The target is a YCII-related domain-containing protein from Nitrobacteraceae.

Target sequence: MLTVVRCLYRPGGADARLSIRDVHLEYMIANRNSLEQGGALMDEDGTVKGMFLILRGNRAEVDSLMANEPYTRAGLFEATTIECFDRFVPHADPRFLEKLLIAAREWIAMNLRNTCSRV

Starting binder sequence: MSEEEEIERFKEEMAAFLEAAKRILMLSPKPSPKLQNAYVAAALAFRALQFAKTEEDEIKAYREVQEPYEELLKALREAGFDVGQ

Predicted structure:
Amino acid sequence: MLTVVRCLYRPGGADARLSIRDVHLEYMIANRNSLEQGGALMDEDGTVKGMFLILRGNRAEVDSLMANEPYTRAGLFEATTIECFDRFVPHADPRFLEKLLIAAREWIAMNLRNTCSRV
Amino acid sequence: MSEEEEIERFKEEMAAFLEAAKRILMLSPKPSPKLQNAYVAAALAFRALQFAKTEEDEIKAYREVQEPYEELLKALREAGFDVGQ
């Protein structure tokens, strides 16, 4: 199971992170087996505004890991969202999108038939 | 020993202590959440001490780092490690 975590820094939070960035990176390294993907959210000018992670784990496991995450613990974020995530791309099956398309076409054909019988 | 000298000695000792605790955590393939949580709390409290801009903020941070430091020491001992005194 994958879980998406999106964090936005409070005003001054991005700058404040610099004094504890080593503690944060050490924490990420210590938990790298849980890290599927990660990076910084930025404005178009390259100004860091947040942190984005895709973590391996259910919601309870991710909640526990994020509660001790150093930027979170230091109160640097004004908003954090955590959502279950079903990743379609990239996928281990190189034909995964084609399989989804076939399933979608079958659903549409079935439901158009049902719509025609509604009258 | 003056309070200023006491705080500077503590910083040296705390820096060495946190490095030892970090090594224990980094060498563990599956660190205990309790131990990792205690380490992060102590590291953040110590960084507040290191970055204090005024004497007043430094004294406050010095007082506030004591509990996280003691909790990390306790967590290390409970996990079977002899780190610091």

All structures and binding effects here are predictions, not measurements, and may be mistaken.

Assuming the binder acquires Lys22 to Ile, Leu44 to Phe and Arg47 to Leu, the complex is predicted to be less stable. Lys22, in helix 1, and Arg47, in helix 2, originally form salt bridges with the target's Glu26 and Asp22, respectively, while Leu44 lies against its Ile20, Pro70, Arg73 and Ala74. The variant has no reliable pose, perhaps because of the lost charges, though no replacement can be singled out.

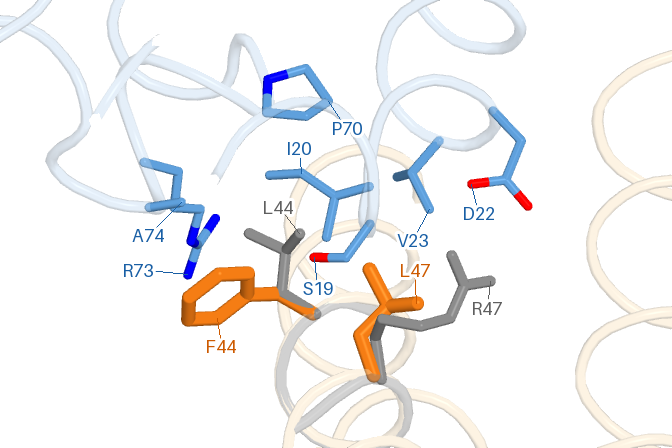
Leu44 to Phe and Arg47 to Leu, laid onto the earlier pose near target Ile20, Asp22 and Pro70, with old side chains gray, new ones orange and target residues blue. Dashes in these pictures mark polar contacts in a single prediction; the text counts only contacts that most of the models share.

The modelled grip of the Lys22 to Arg variant neither tightens nor loosens appreciably. Either positive side chain pairs with the target's Glu26. Lys22 stays.

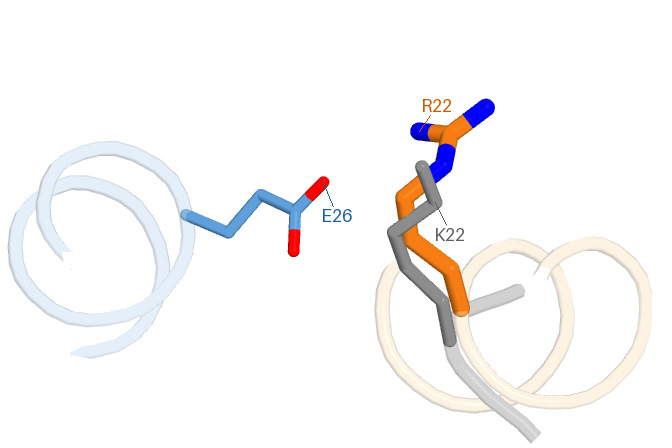
Lys22 to Arg beside target Glu26.

With Val40 to Thr and Phe51 to Leu, both in helix 2, the binder is predicted to engage the target far more strongly. Thr40 keeps valine's contacts with the target's Tyr27 and Pro70 but leaves Asn68, and Leu51 only grazes the target's Ser19, where phenylalanine rested. Binder Gln36 shifts from target Tyr27 and Asn31 to Ala30, and binder Asn37 loses its hydrogen bond to Asn68. These mostly lost contacts do not explain the gain. The variant becomes the current lead.

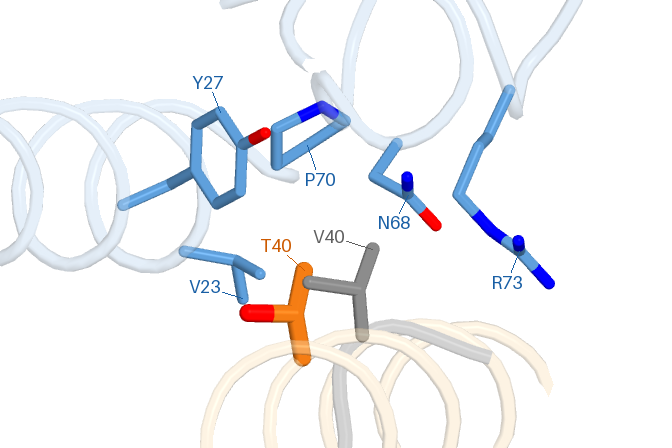
Val40 to Thr near target Tyr27, Asn68 and Pro70.

Between the current lead and a variant with Met26 to Phe, Gln36 to Lys and Ala48 to Phe, the better predicted binder is the variant, by far. Neither Met26 nor Ala48 holds a steady contact, whereas Phe26 covers the target's Glu26, Ile29 and Ala30, and Phe48 reaches its Ala74. Lys36 stays against Ala30 and adds a hydrogen bond to the target's Asn31. The rings plausibly bury surface that was out of reach. All three replacements carry forward.

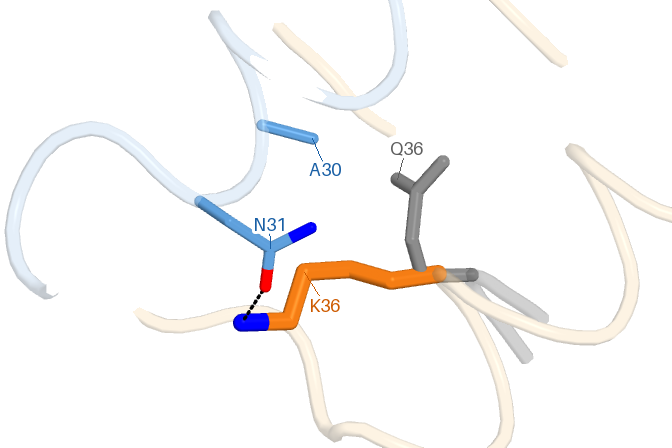
Gln36 to Lys beside target Ala30 and Asn31.

If the binder takes on Lys22 to Arg, Ala43 to Leu and Phe48 to Ala, the computed complex is much less stable. Arg22 barely reaches the target's Glu26, Leu43 meets its Val23 as alanine did, and Ala48 gives up its Ala74. Since Arg22 was harmless earlier, the missing ring or crowding at position 43 seems likelier to be responsible.

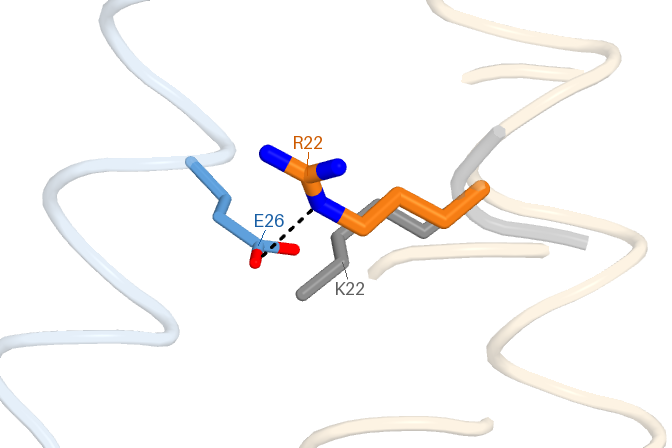
Lys22 to Arg near target Glu26.

With Asn37 to Glu and Leu51 to Thr, the predicted grip loosens sharply. Glu37 touches the target's Asn68 as asparagine did, but Thr51 loses the contact that Leu51 makes with the target's Ser19 in the current lead. Either the added charge or the shorter side chain could be costly.

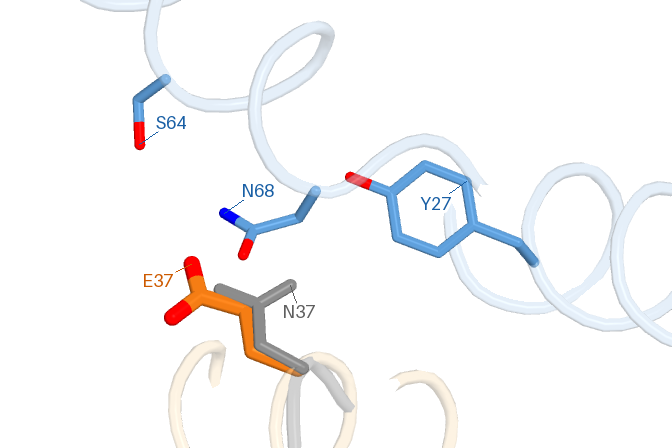
Asn37 to Glu near target Tyr27, Ser64 and Asn68.

The variant with Asn37 to Leu, Tyr39 to Ser and Arg47 to Leu is expected to engage the target far less strongly than the current lead. No dependable pose emerges. The replacements remove the residue lying against the target's Asn68, a tyrosine hydrogen-bonded to its Glu26, and the positive partner of its Asp22.

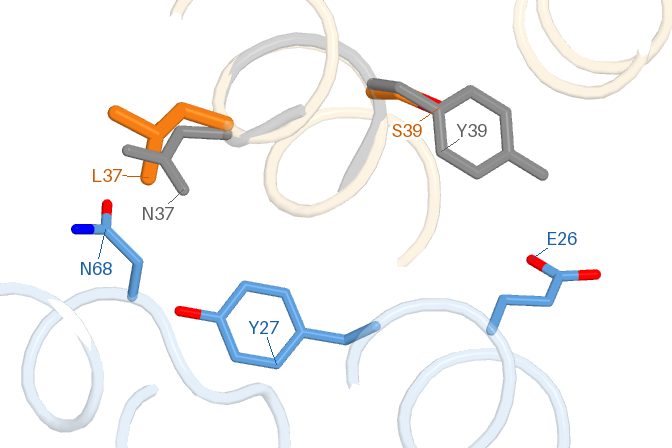
Asn37 to Leu and Tyr39 to Ser, laid onto the earlier pose near target Glu26, Tyr27 and Asn68.

Of the current lead and the Arg47 to Ile variant, predictions heavily favor the lead. This replacement alone leaves the pose uncertain. Arginine lies along the target's Ile20, donates a hydrogen bond to the Ser19 backbone and pairs with Asp22. Isoleucine can supply neither polar interaction, which suggests that they anchor the binder.

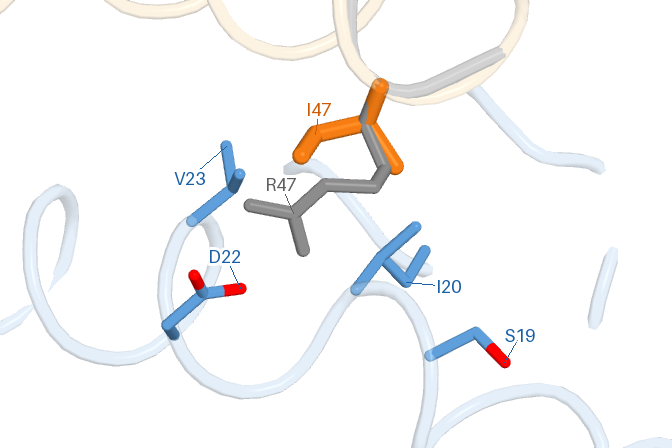
Arg47 to Ile, laid onto the earlier pose near target Ser19, Ile20 and Asp22.

Should the binder acquire Phe26 to Leu, the modelled complex becomes less stable. Leucine makes no steady contact with the target's Glu26, Ile29 or Ala30, and binder Tyr39 no longer nestles against Glu26. A new hydrogen bond from binder Lys36 to the Ala30 backbone does not compensate. The ring's reach and broad face appear to matter more than hydrophobicity alone.

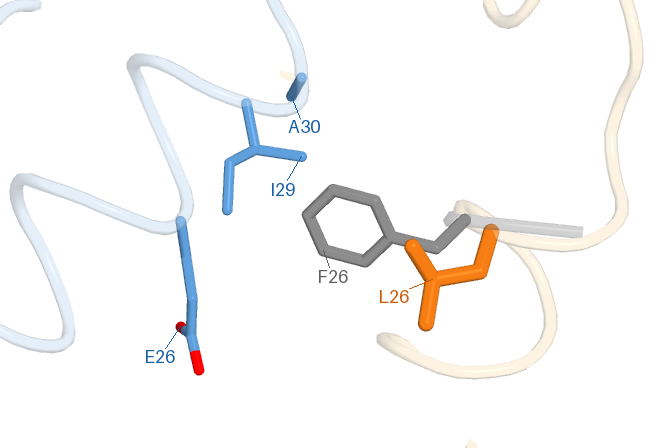
Phe26 to Leu beside target Glu26, Ile29 and Ala30.

With Phe26 to Pro, Thr40 to Ile and Ala43 to Ser, the computed grip loosens greatly. Ile40 adds a contact with the target's Glu26, and Ser43 still meets its Val23. However, the ring's contacts vanish, and binder Tyr39 loses both its hydrogen bond and its close fit to Glu26. Proline may also distort helix 1.

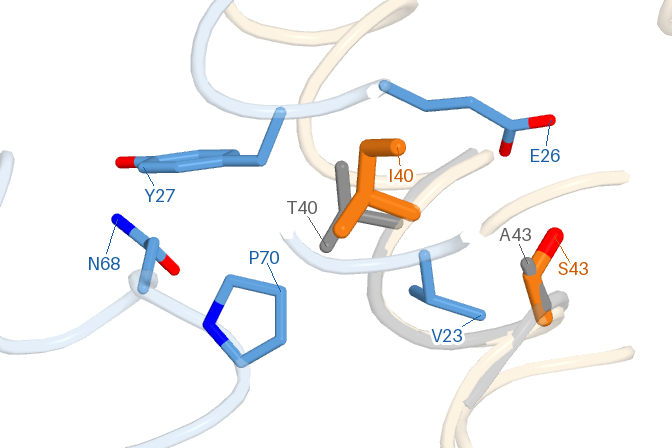
Thr40 to Ile and Ala43 to Ser near target Val23, Glu26, Tyr27 and Pro70.

The Leu25 to Val variant is predicted to engage the target less strongly than the current lead. Leu25 only brushes the target's Ala30, and valine falls short of it. Binder Tyr39 again fits less closely against target Glu26, although Lys36 and Leu44 gain contacts. A side chain branched next to the backbone may suit helix 1 less well.

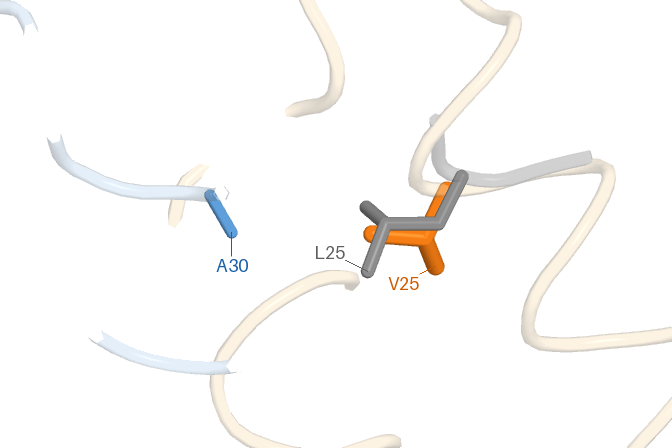
Leu25 to Val near target Ala30.

Comparing the current lead with a variant carrying Glu19 to Asp and Phe26 to Met, the better predicted binder is the lead. Neither acid at binder position 19 holds a steady target contact. Methionine, like leucine, loses the target's Glu26, Ile29 and Ala30, so the absent ring is the likelier cause.

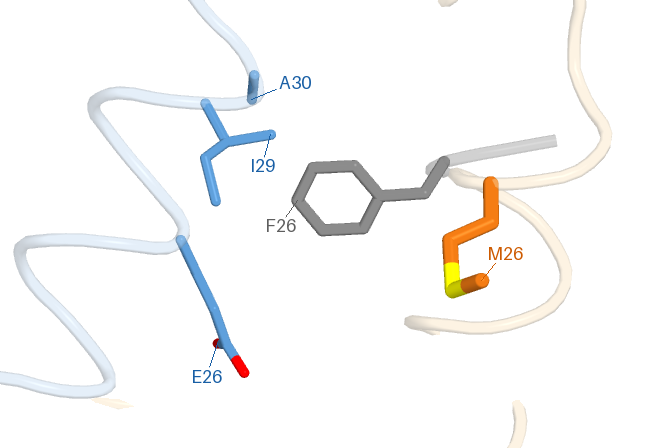
Phe26 to Met beside target Glu26, Ile29 and Ala30.

Assuming the binder acquires Pro33 to Gln, early in helix 2, the complex is predicted to be more stable. Proline has no lasting contact, whereas glutamine's amide hydrogen-bonds to the target's Asn31. Binder Lys36 switches from Asn31 to the target's Ala30 backbone, and Leu44 gains contact with its Pro70. Both of those gains also accompany Leu25 to Val, so the glutamine's own bond is the more plausible benefit. This variant becomes the current lead.

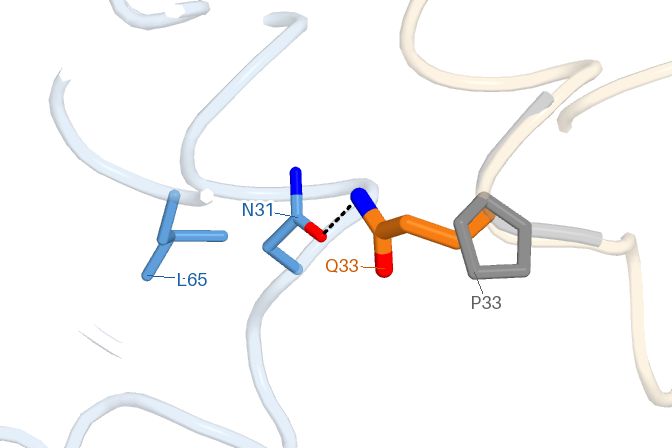
Pro33 to Gln near target Asn31 and Leu65.

The expected grip of the Arg47 to Lys variant is about unchanged. Lysine preserves the interactions with the target's Ser19 backbone, Ile20 and Asp22, and also touches Val23. A long, positive hydrogen-bond donor seems to be what the site needs. Arg47 stays.

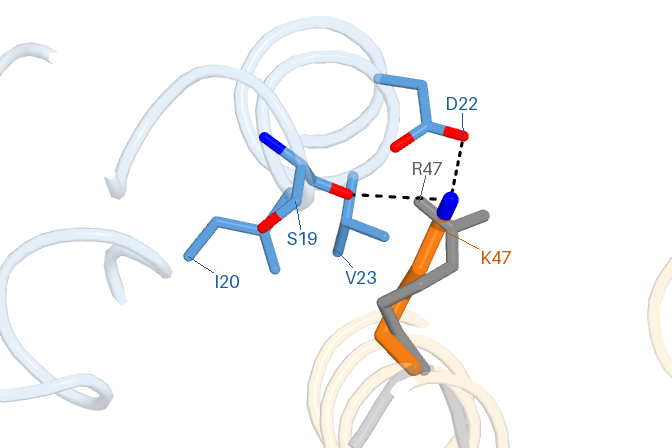
Arg47 to Lys beside target Ser19, Ile20, Asp22 and Val23.

With Phe26 to Ile and Lys36 to Tyr, the binder engages the target far less strongly than the current lead in the predictions. Ile26 makes none of the ring's contacts, and Tyr36 rests against the target's Ala30 without lysine's hydrogen bond to the backbone. Both losses may contribute.

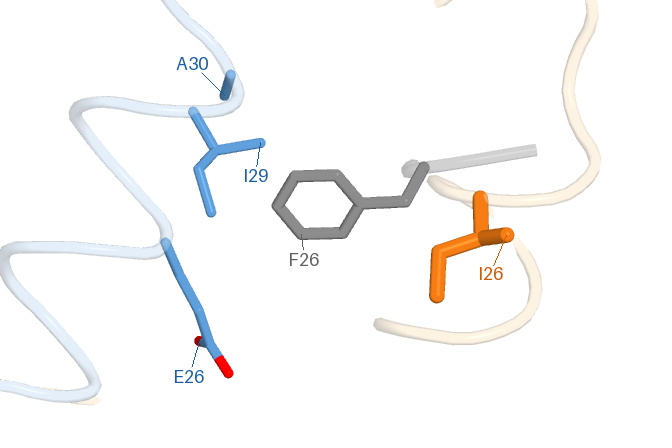
Phe26 to Ile beside target Glu26, Ile29 and Ala30.

Of the current lead and a variant with Leu25 to Ile, Lys36 to His and Phe48 to Leu, the lead is much the better predicted binder. Ile25 loses its light touch on the target's Ala30, His36 lacks the backbone hydrogen bond there, and Leu48 misses the target's Ala74. Binder Phe26 also slips off target Ile29. The penalty cannot be assigned to one replacement.

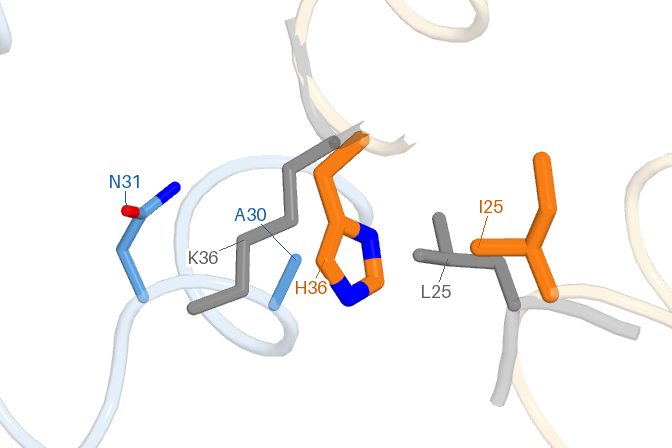
Lys36 to His and Leu25 to Ile near target Ala30 and Asn31.

If the binder takes on Leu25 to Arg and Arg47 to Leu, the modelled complex is far less stable. Its pose is uncertain, as with every hydrophobic replacement tried at position 47. Losing the partner of the target's Asp22 could suffice, so the effect of Arg25 remains unknown.

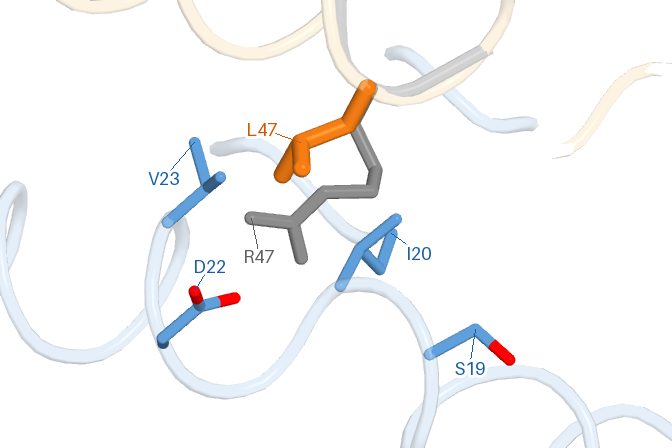
Arg47 to Leu, laid onto the earlier pose near target Ser19, Ile20 and Asp22.

The best design overall carries Met26 to Phe, Pro33 to Gln, Gln36 to Lys, Val40 to Thr, Ala48 to Phe and Phe51 to Leu. It has a confidently modelled interface and is predicted to bind far better than the starting binder.

Final binder sequence: MSEEEEIERFKEEMAAFLEAAKRILFLSPKPSQKLKNAYTAAALAFRFLQLAKTEEDEIKAYREVQEPYEELLKALREAGFDVGQ

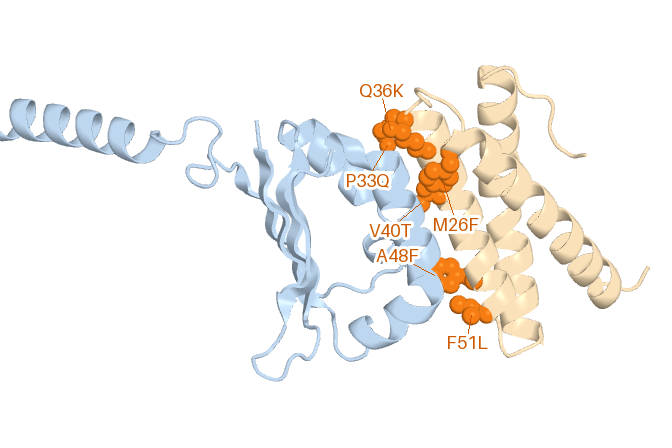
The final complex, with the target pale blue, the binder pale orange and side chains that differ from the start as orange spheres.

For this helical target surface, the predictions favor arginine or lysine at binder position 47, facing the target's Asp22 and Ser19 backbone. They favor phenylalanine at 26, over target Glu26, Ile29 and Ala30, glutamine at 33 to bond with Asn31, and leucine at 25. Evidence from combined replacements also supports phenylalanine at 48 against Ala74, lysine at 36 by the Ala30 backbone, threonine at 40 against Tyr27 and Pro70, and leucine at 51 by Ser19. Binder Lys22 and Tyr39 engage the target's Glu26, while Asn37, Ala43 and Leu44 complete the fit against its Asn68, Val23 and Ile20, respectively. The predictions argue most clearly against a hydrophobic residue at 47, a nonaromatic one at 26 and valine at 25.